Substitutions in a minibinder against a phage replication protein

The starting design is a 74-residue minibinder that lays its first helix across a phage replication protein from Bacillaceae and pairs its first strand with a strand of the target. Structures and outcomes here all come from computer prediction, not measurement.

Target sequence, possibly a single domain: MAKFRMIQTGFWHDPKVMEEMTPEDKFFFMYLLTNPQVTQIGIYRITKKQVAFETGFSVETVQLLFERFLNQHKLIRYNAETRELAIKNWAKHNLGRGGKPMLDCIQKELEDVKDRSLIGYIGQFVANESIRELFASFCLQTDDTLTTSGQEEE

Starting design: NRIREILLKLLELIEEASELAKKSKKGSDLVVGVSWEGDKIYVSVGKNPDDLKDFYFEADDPEKFLAALAKVLQ

In silico complex, binder last:
């Protein structure tokens, strides 16, 4: 099965994208969706230095772009301690179908995720029941989901 | 920088595909599939992941991409 990173062309018709994203923002988002580190589940390890090396941006520019995508565009999450990035709407466009080989791939990738809150973040957008159940099984391995998320809402 | 050059071309192709899809009335739902093989990037276009065509091209070959896009928009 060919592994593809899917980009909908309709994104470029969205007036918010056209008005709010600079050319650098558009290139950066393309990079986040398509770079060689991207996984099937849309959660992957990447450092800001590696981004700078691969994009040609300065580290300072990469830091500004991360800040914009985290806080202004709100299209990603990033854990700086584990160096893990998650793309907000990844599952909507990339996790639609799952036969046994796809589910096995997803399970292996989920096993490698250190920050399990990212699994919950992506999993909320999964429409396929088998895939959603698999994501949920990795979130239920700890009791911490009951204690903090309601207090960090903003 | 090789990845940067490839991704800049990919961005141009996707923006062009978006404009053509908007004008054709059929293509607001087009999907561009991207895959890596080593330091090369291959692209395809279709209506959804199950409709991707077997037109895998290096991203620096825009004529093949646009030809595949034209077929999808028919």
């Amino acid at each position: 099965m060919a592994k593809f990173r899917m980009i909908q062309t309709g994104f470029w018709h969205d007036p918010k994208v056209m008005e709010e994203m600079t050319p650098e923002d558009k290139f950066f988002f393309m990079y986040l969706l398509t770079n060689p580190q991207v996984t099937q589940i849309g959660i992957y390890r990447i450092t800001k230095k590696q981004v700078a090396f691969e994009t040609g941006f300065s580290v300072e520019t990469v830091q500004l772009l991360f800040e914009r995508f985290l806080n202004q565009h709100k299209l990603i999450r990033y854990n700086a301690e584990t160096r893990e990035l998650a793309i907000k709407n990844w599952a909507k466009h990339n996790l639609g179908r799952g036969g046994k080989p796809m589910l096995d791939c997803i399970q292996k990738e989920l096993e490698d995720v250190k920050d399990r809150s990212l699994i919950g973040y992506i999993g909320q957008f999964v429409a396929n029941e088998s895939i959603r159940e698999l994501f949920a099984s990795f979130c239920l391995q700890t009791d911490d989901t009951l204690t903090t998320s309601g207090q960090e809402e903003e | 920088n090789r990845i940067r050059e490839i991704l800049l071309k990919l961005l141009e192709l996707i923006e062009e595909a978006s404009e053509l899809a908007k004008k054709s009335k059929k293509g607001s739902d087009l999907v561009v599939g991207v895959s890596w093989e080593g330091d090369k990037i291959y692209v395809s276009v279709g209506k959804n992941p199950d409709d991707l065509k077997d037109f895998y091209f290096e991203a620096d070959d825009p004529e093949k991409f646009l030809a595949a896009l034209a077929k999808v928009l028919q």

Binder I3, L7, L8, L10, L11 and I14 cover a largely hydrophobic patch that includes target W12, F27, M30 and Y31. Binder V32 and V34 form backbone hydrogen bonds with target I7 and R5. Each candidate is built on and compared with the reference, the best design so far.

The first candidate is L8F+W36F. Helix residue L8 touches target F27, while strand residue W36 rests on target N35 and P36 and hydrogen-bonds to the target T34 backbone. The model engages the target far worse than the reference and has no reliable pose. Phenylalanine lacks tryptophan's hydrogen-bond donor, which may matter, but the two substitutions are not separated here.

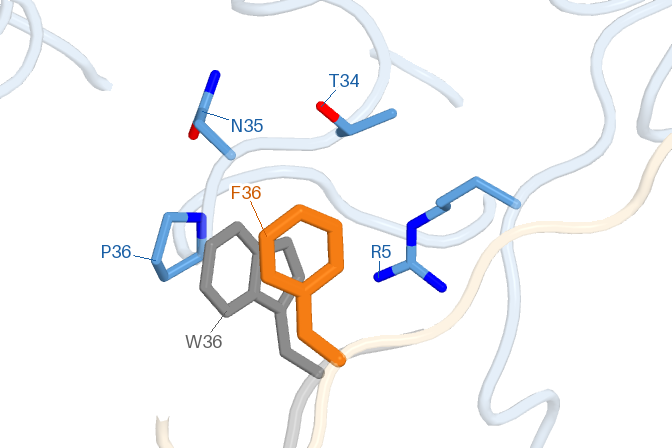
W36F near target R5, T34, N35 and P36, with the old side chain gray, the new one orange and target residues blue. Dashes in these pictures mark polar contacts in a single prediction; the text follows the consensus of the predictions, so the two can differ.

L10M+K22Y changes two helix residues that touch target M30 and H13, respectively. Predicted affinity decreases sharply. The complex is too uncertain to show new contacts or implicate either substitution.

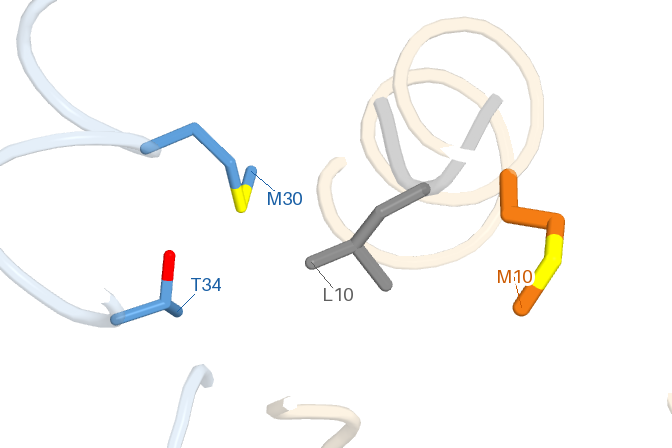
L10M, laid onto the reference pose, with target M30 and T34.

L7T replaces a helix leucine lying against target F27 and Y31. Modeling suggests a large gain in affinity, and this becomes the reference. Threonine keeps both contacts and adds target M30, while binder I3 reaches target Y31 and binder S44 reaches target F4. The shorter side chain may let the helix settle more snugly.

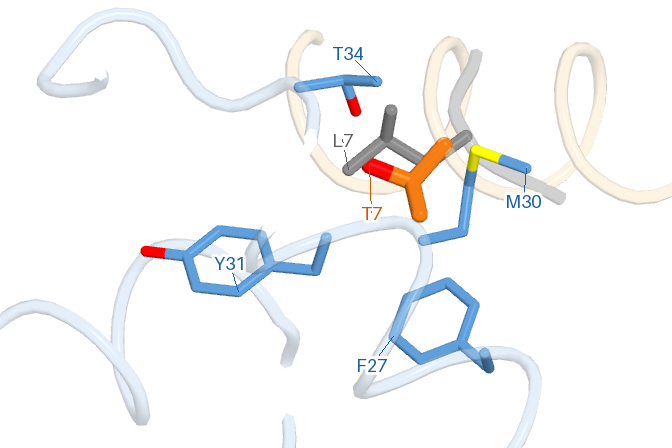
L7T with target F27, M30, Y31 and T34.

L11Q+Y56I alters helix residue L11, set against target W12, K26 and F27, and loop residue Y56, which touches target F4. The pair is predicted to be strongly affinity-reducing. No dependable pose emerges, though a polar amide plausibly suits the aromatic patch poorly.

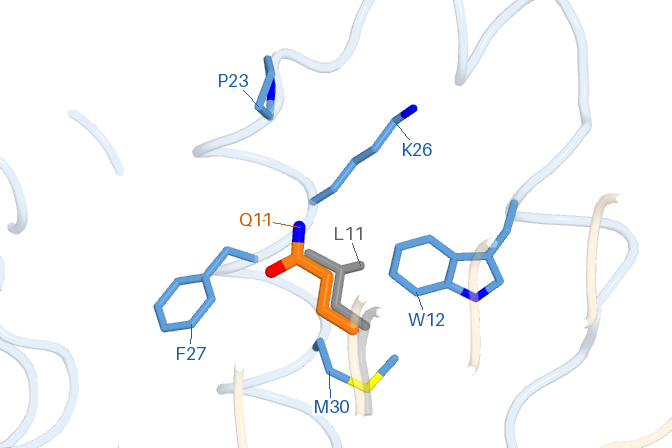
L11Q, laid onto the reference pose, with target W12, P23, K26, F27 and M30.

L52V shortens a residue in the second helix that contacts target F4 and M6. Predicted binding trails the reference by a wide margin. Without a trustworthy pose, the cause remains unclear.

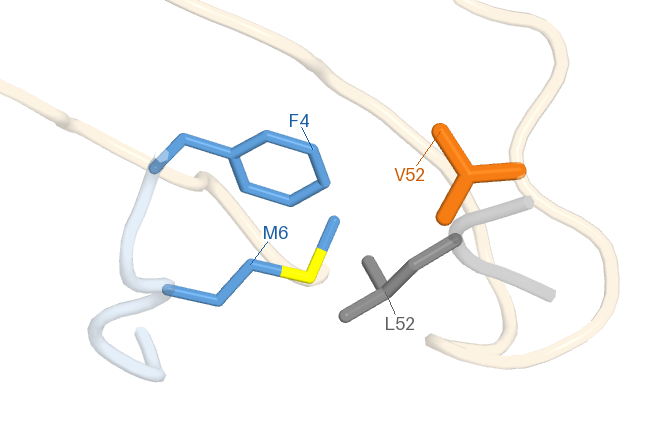
L52V with target F4 and M6.

L10F puts a ring in place of the leucine that now touches target M30 and T34. This variant is expected to bind much more weakly. The model cannot place it with confidence, perhaps because the ring crowds the site.

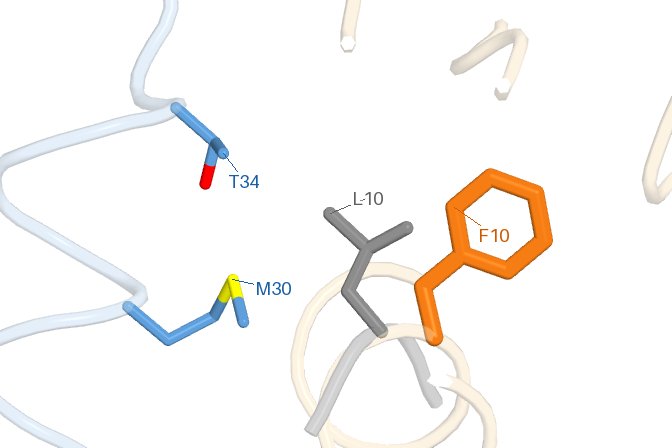
L10F, laid onto the reference pose, with target M30 and T34.

L10A+S28L trims the same leucine and enlarges a loop serine that only grazes target T9, G10 and H13. Modeled engagement is far poorer, again with no settled pose. Every replacement of L10 has fared badly, suggesting that leucine's shape matters, although only L10F was tried alone.

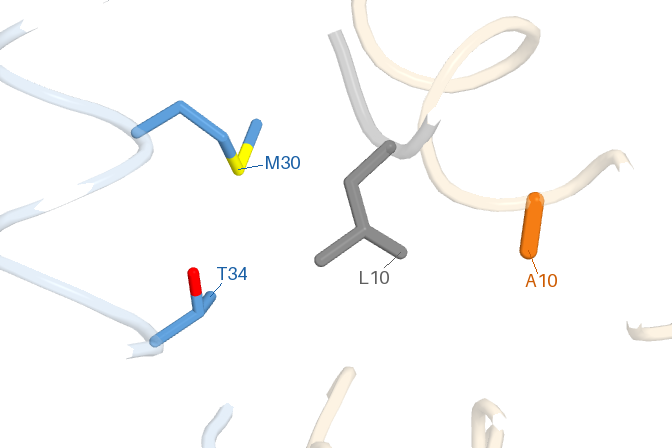
L10A, laid onto the reference pose, with target M30 and T34.

V31T+S35K changes two residues of the pairing strand. V31 touches target M6, and S35 touches target F4 and hydrogen-bonds to the target K3 backbone. Predicted affinity increases, and the reference now carries L7T+V31T+S35K. T31 keeps its packing and hydrogen-bonds to target Q8, as does binder D29, while K35 gives up the serine's bond and lies along target A2, K3 and F4. Either the added hydroxyl or lysine's longer reach could account for the gain.

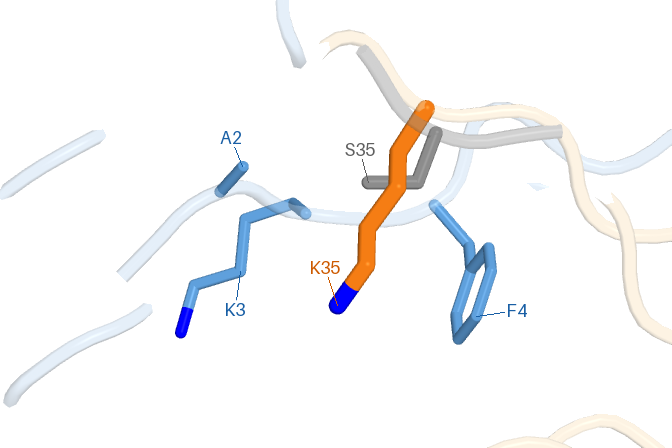
S35K with target A2, K3 and F4.

K22R+V32E alters the helix lysine beside target H13 and the valine whose backbone pairs with target I7. Modeling suggests a heavy loss of affinity and yields no credible pose. Glutamate favors strands less than valine and may put a charge among nonpolar groups, but K22R could also contribute.

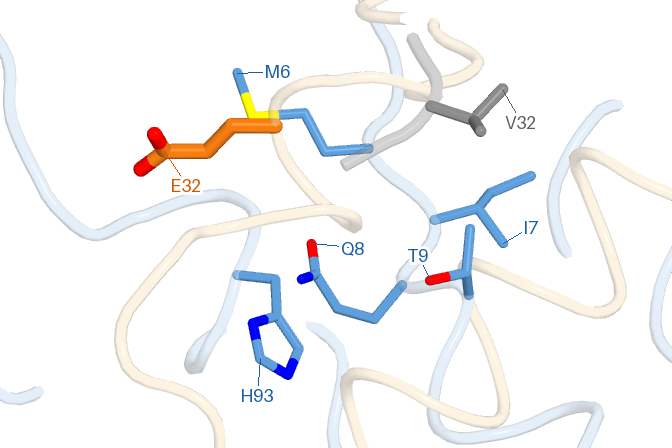
V32E, laid onto the reference pose, with target M6, I7, Q8, T9 and H93.

L11F+L52A replaces the leucine against target W12, K26 and F27 and the one against target F4 and M6. The combination is computed to be strongly affinity-reducing. F11 trades target W12 for M30, A52 makes no lasting contact, and binder N1, I3 and T7 each lose an interaction. The ring may displace the helix while alanine leaves a gap.

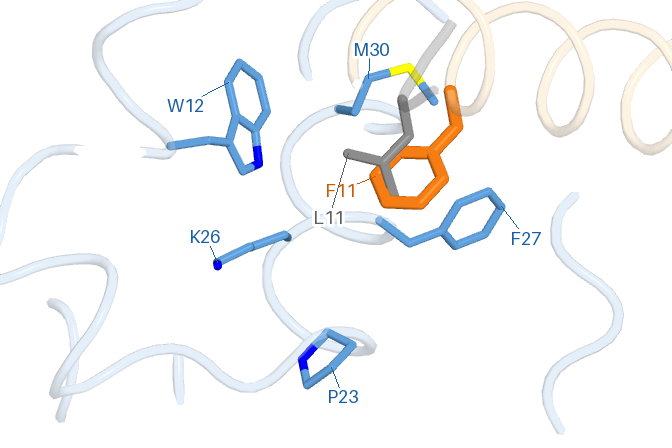
L11F with target W12, P23, K26, F27 and M30.

E37Y changes a strand residue with no persistent target contact. Predicted binding falls behind the reference. Tyrosine finds no steady partner either, and binder D29 exchanges its bond to target Q8 for one to target T9. The contacts offer no clear explanation.

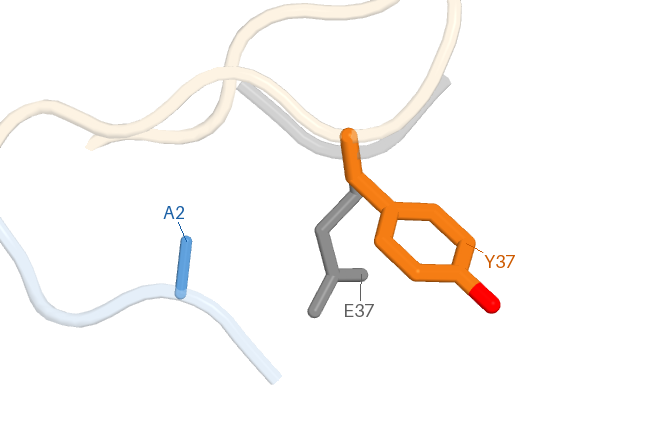
E37Y with target A2.

I14Y+V32W enlarges helix residue I14, which touches target I7, T9, W12 and M30, and V32, which pairs with target I7. Much weaker binding is expected. Y14 hydrogen-bonds to the backbone of target T9 and W12 but leaves target I7, while W32 keeps the pairing and touches target I7 and T9. Binder S18 and D29 lose hydrogen bonds, so the two large rings may be pushing their neighbors out of position.

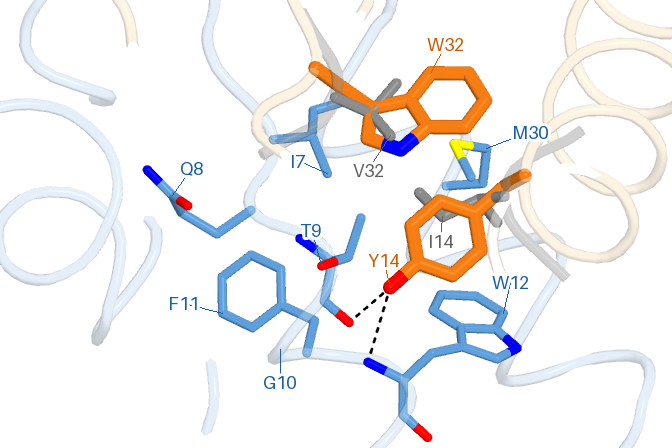
I14Y+V32W with target I7, Q8, T9, G10, F11, W12 and M30.

L52V returns, now alongside T31 and K35, again shortening the leucine on target F4 and M6. The modeled target is engaged about as well as by the reference, which stays unchanged. Valine keeps target M6, but it and binder S44 both lose target F4. The revised strand may compensate, making this substitution's effect dependent on its background.

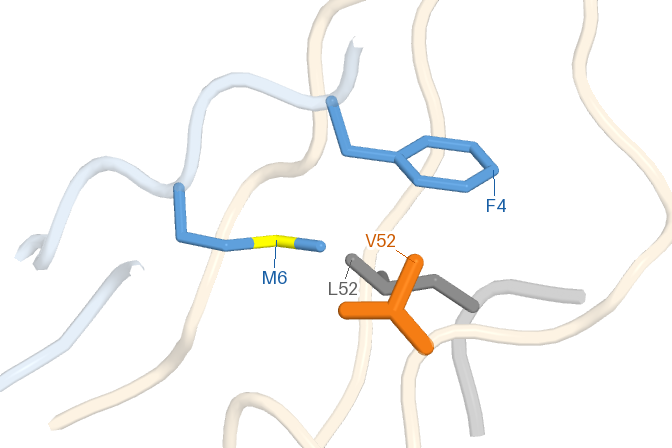
L52V with target F4 and M6.

V34Q replaces a strand valine that pairs with target R5 and touches target T34. Predicted affinity drops steeply. Both contacts survive and binder E15 gains a hydrogen bond to target W12, but binder D29 and T31 lose theirs to target Q8, and S18 loses one to target T9. The longer, polar side chain may shift the strand.

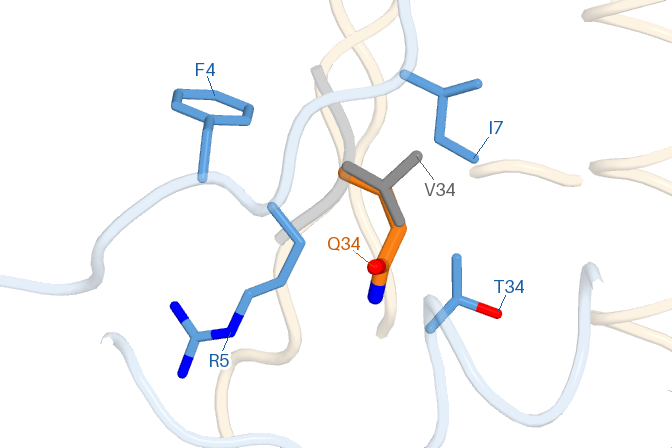
V34Q with target F4, R5, I7 and T34.

L30Q+V34I changes that valine together with loop residue L30, which touches target T9 and bonds through its backbone to target Q8 and T9. Modeling suggests that much affinity is lost, and the pose is unresolved. Position 34 may have little spare room, though L30Q could equally be responsible.

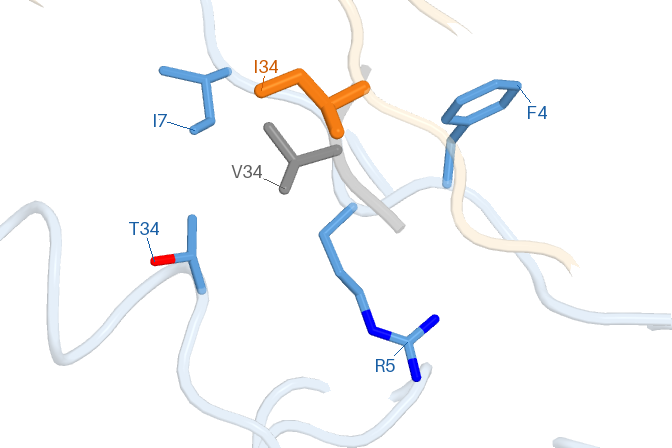
V34I, laid onto the reference pose, with target F4, R5, I7 and T34.

L11V shortens the leucine against target W12, K26 and F27. It is predicted to be strongly affinity-reducing. Valine loses all three partners and touches only target M30, and binder R4 and D29 also lose hydrogen bonds. Together with the glutamine and phenylalanine candidates, this suggests a need for leucine's particular reach and shape.

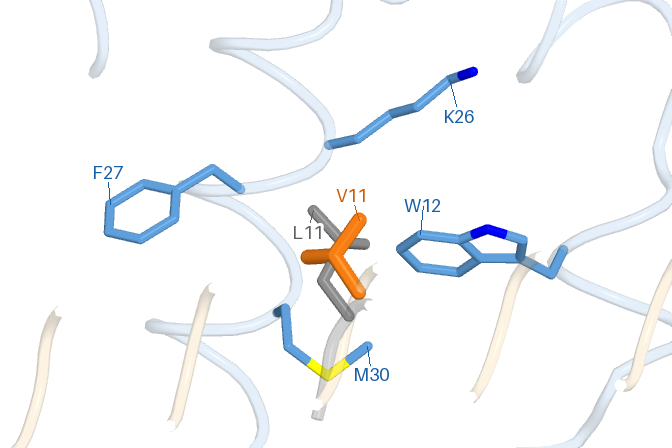
L11V with target W12, K26, F27 and M30.

L8F, this time alone, replaces the helix leucine touching target F27. Predicted binding resembles that of the reference, which is retained. The ring keeps that contact, though binder K22 loses target H13 and D29 loses its bond to target Q8. This points toward W36F as the trouble in the first candidate, with the caveat that the backgrounds differ.

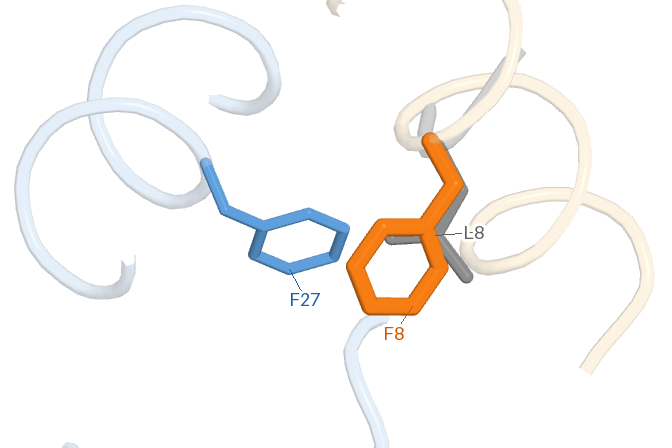
L8F with target F27.

D29N neutralizes a loop aspartate that hydrogen-bonds to target Q8 and the target G10 backbone. Binding is expected to be on par with the reference, and the substitution is not carried forward. Asparagine keeps both bonds and adds one to the target T9 backbone, so the charge appears dispensable.

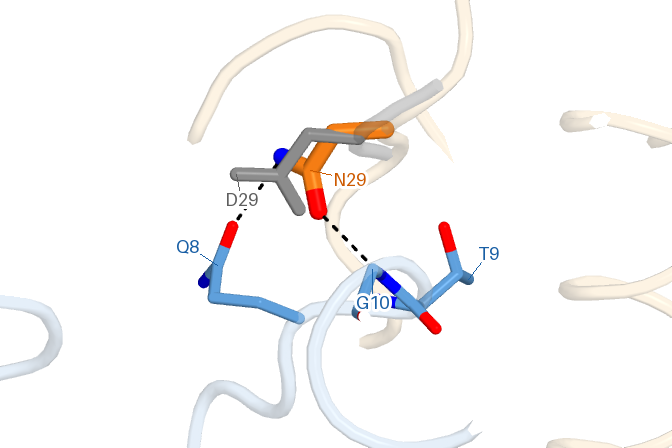
D29N with target Q8, T9 and G10.

The best design overall is L7T+V31T+S35K, with a confidently modeled interface and far stronger predicted binding than the start.

Final design: NRIREITLKLLELIEEASELAKKSKKGSDLTVGVKWEGDKIYVSVGKNPDDLKDFYFEADDPEKFLAALAKVLQ

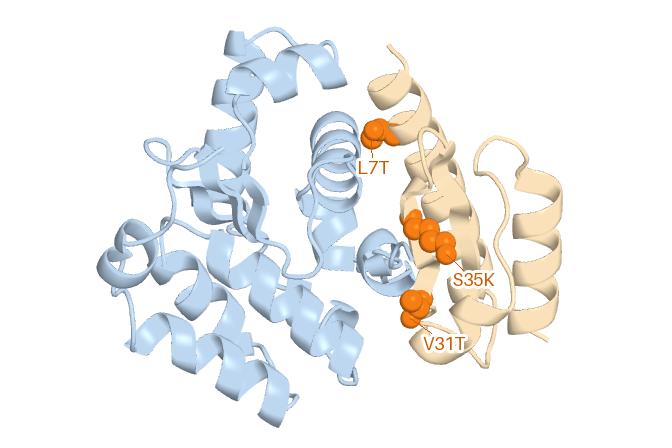
The final complex, with the target pale blue, the binder pale orange and side chains that differ from the start as orange spheres.

The predictions favor a closely fitted helix over target W12, F27, M30 and Y31. That means a small threonine at binder position 7, leucines at 10 and 11, and probably isoleucine at 14, while position 8 accepts leucine or phenylalanine. Along the target's strand they favor valines at binder 32 and 34, the T31 and K35 pair, and a hydrogen-bonding side chain at 29 for target Q8. Binder W36 is probably worth keeping, and leucine is the safer choice at 52. They disfavor added bulk at binder 10, shortening at 11, glutamine at 34 and tyrosine at 37, and, on evidence from paired substitutions only, large or polar replacements at 11, 14 and 32.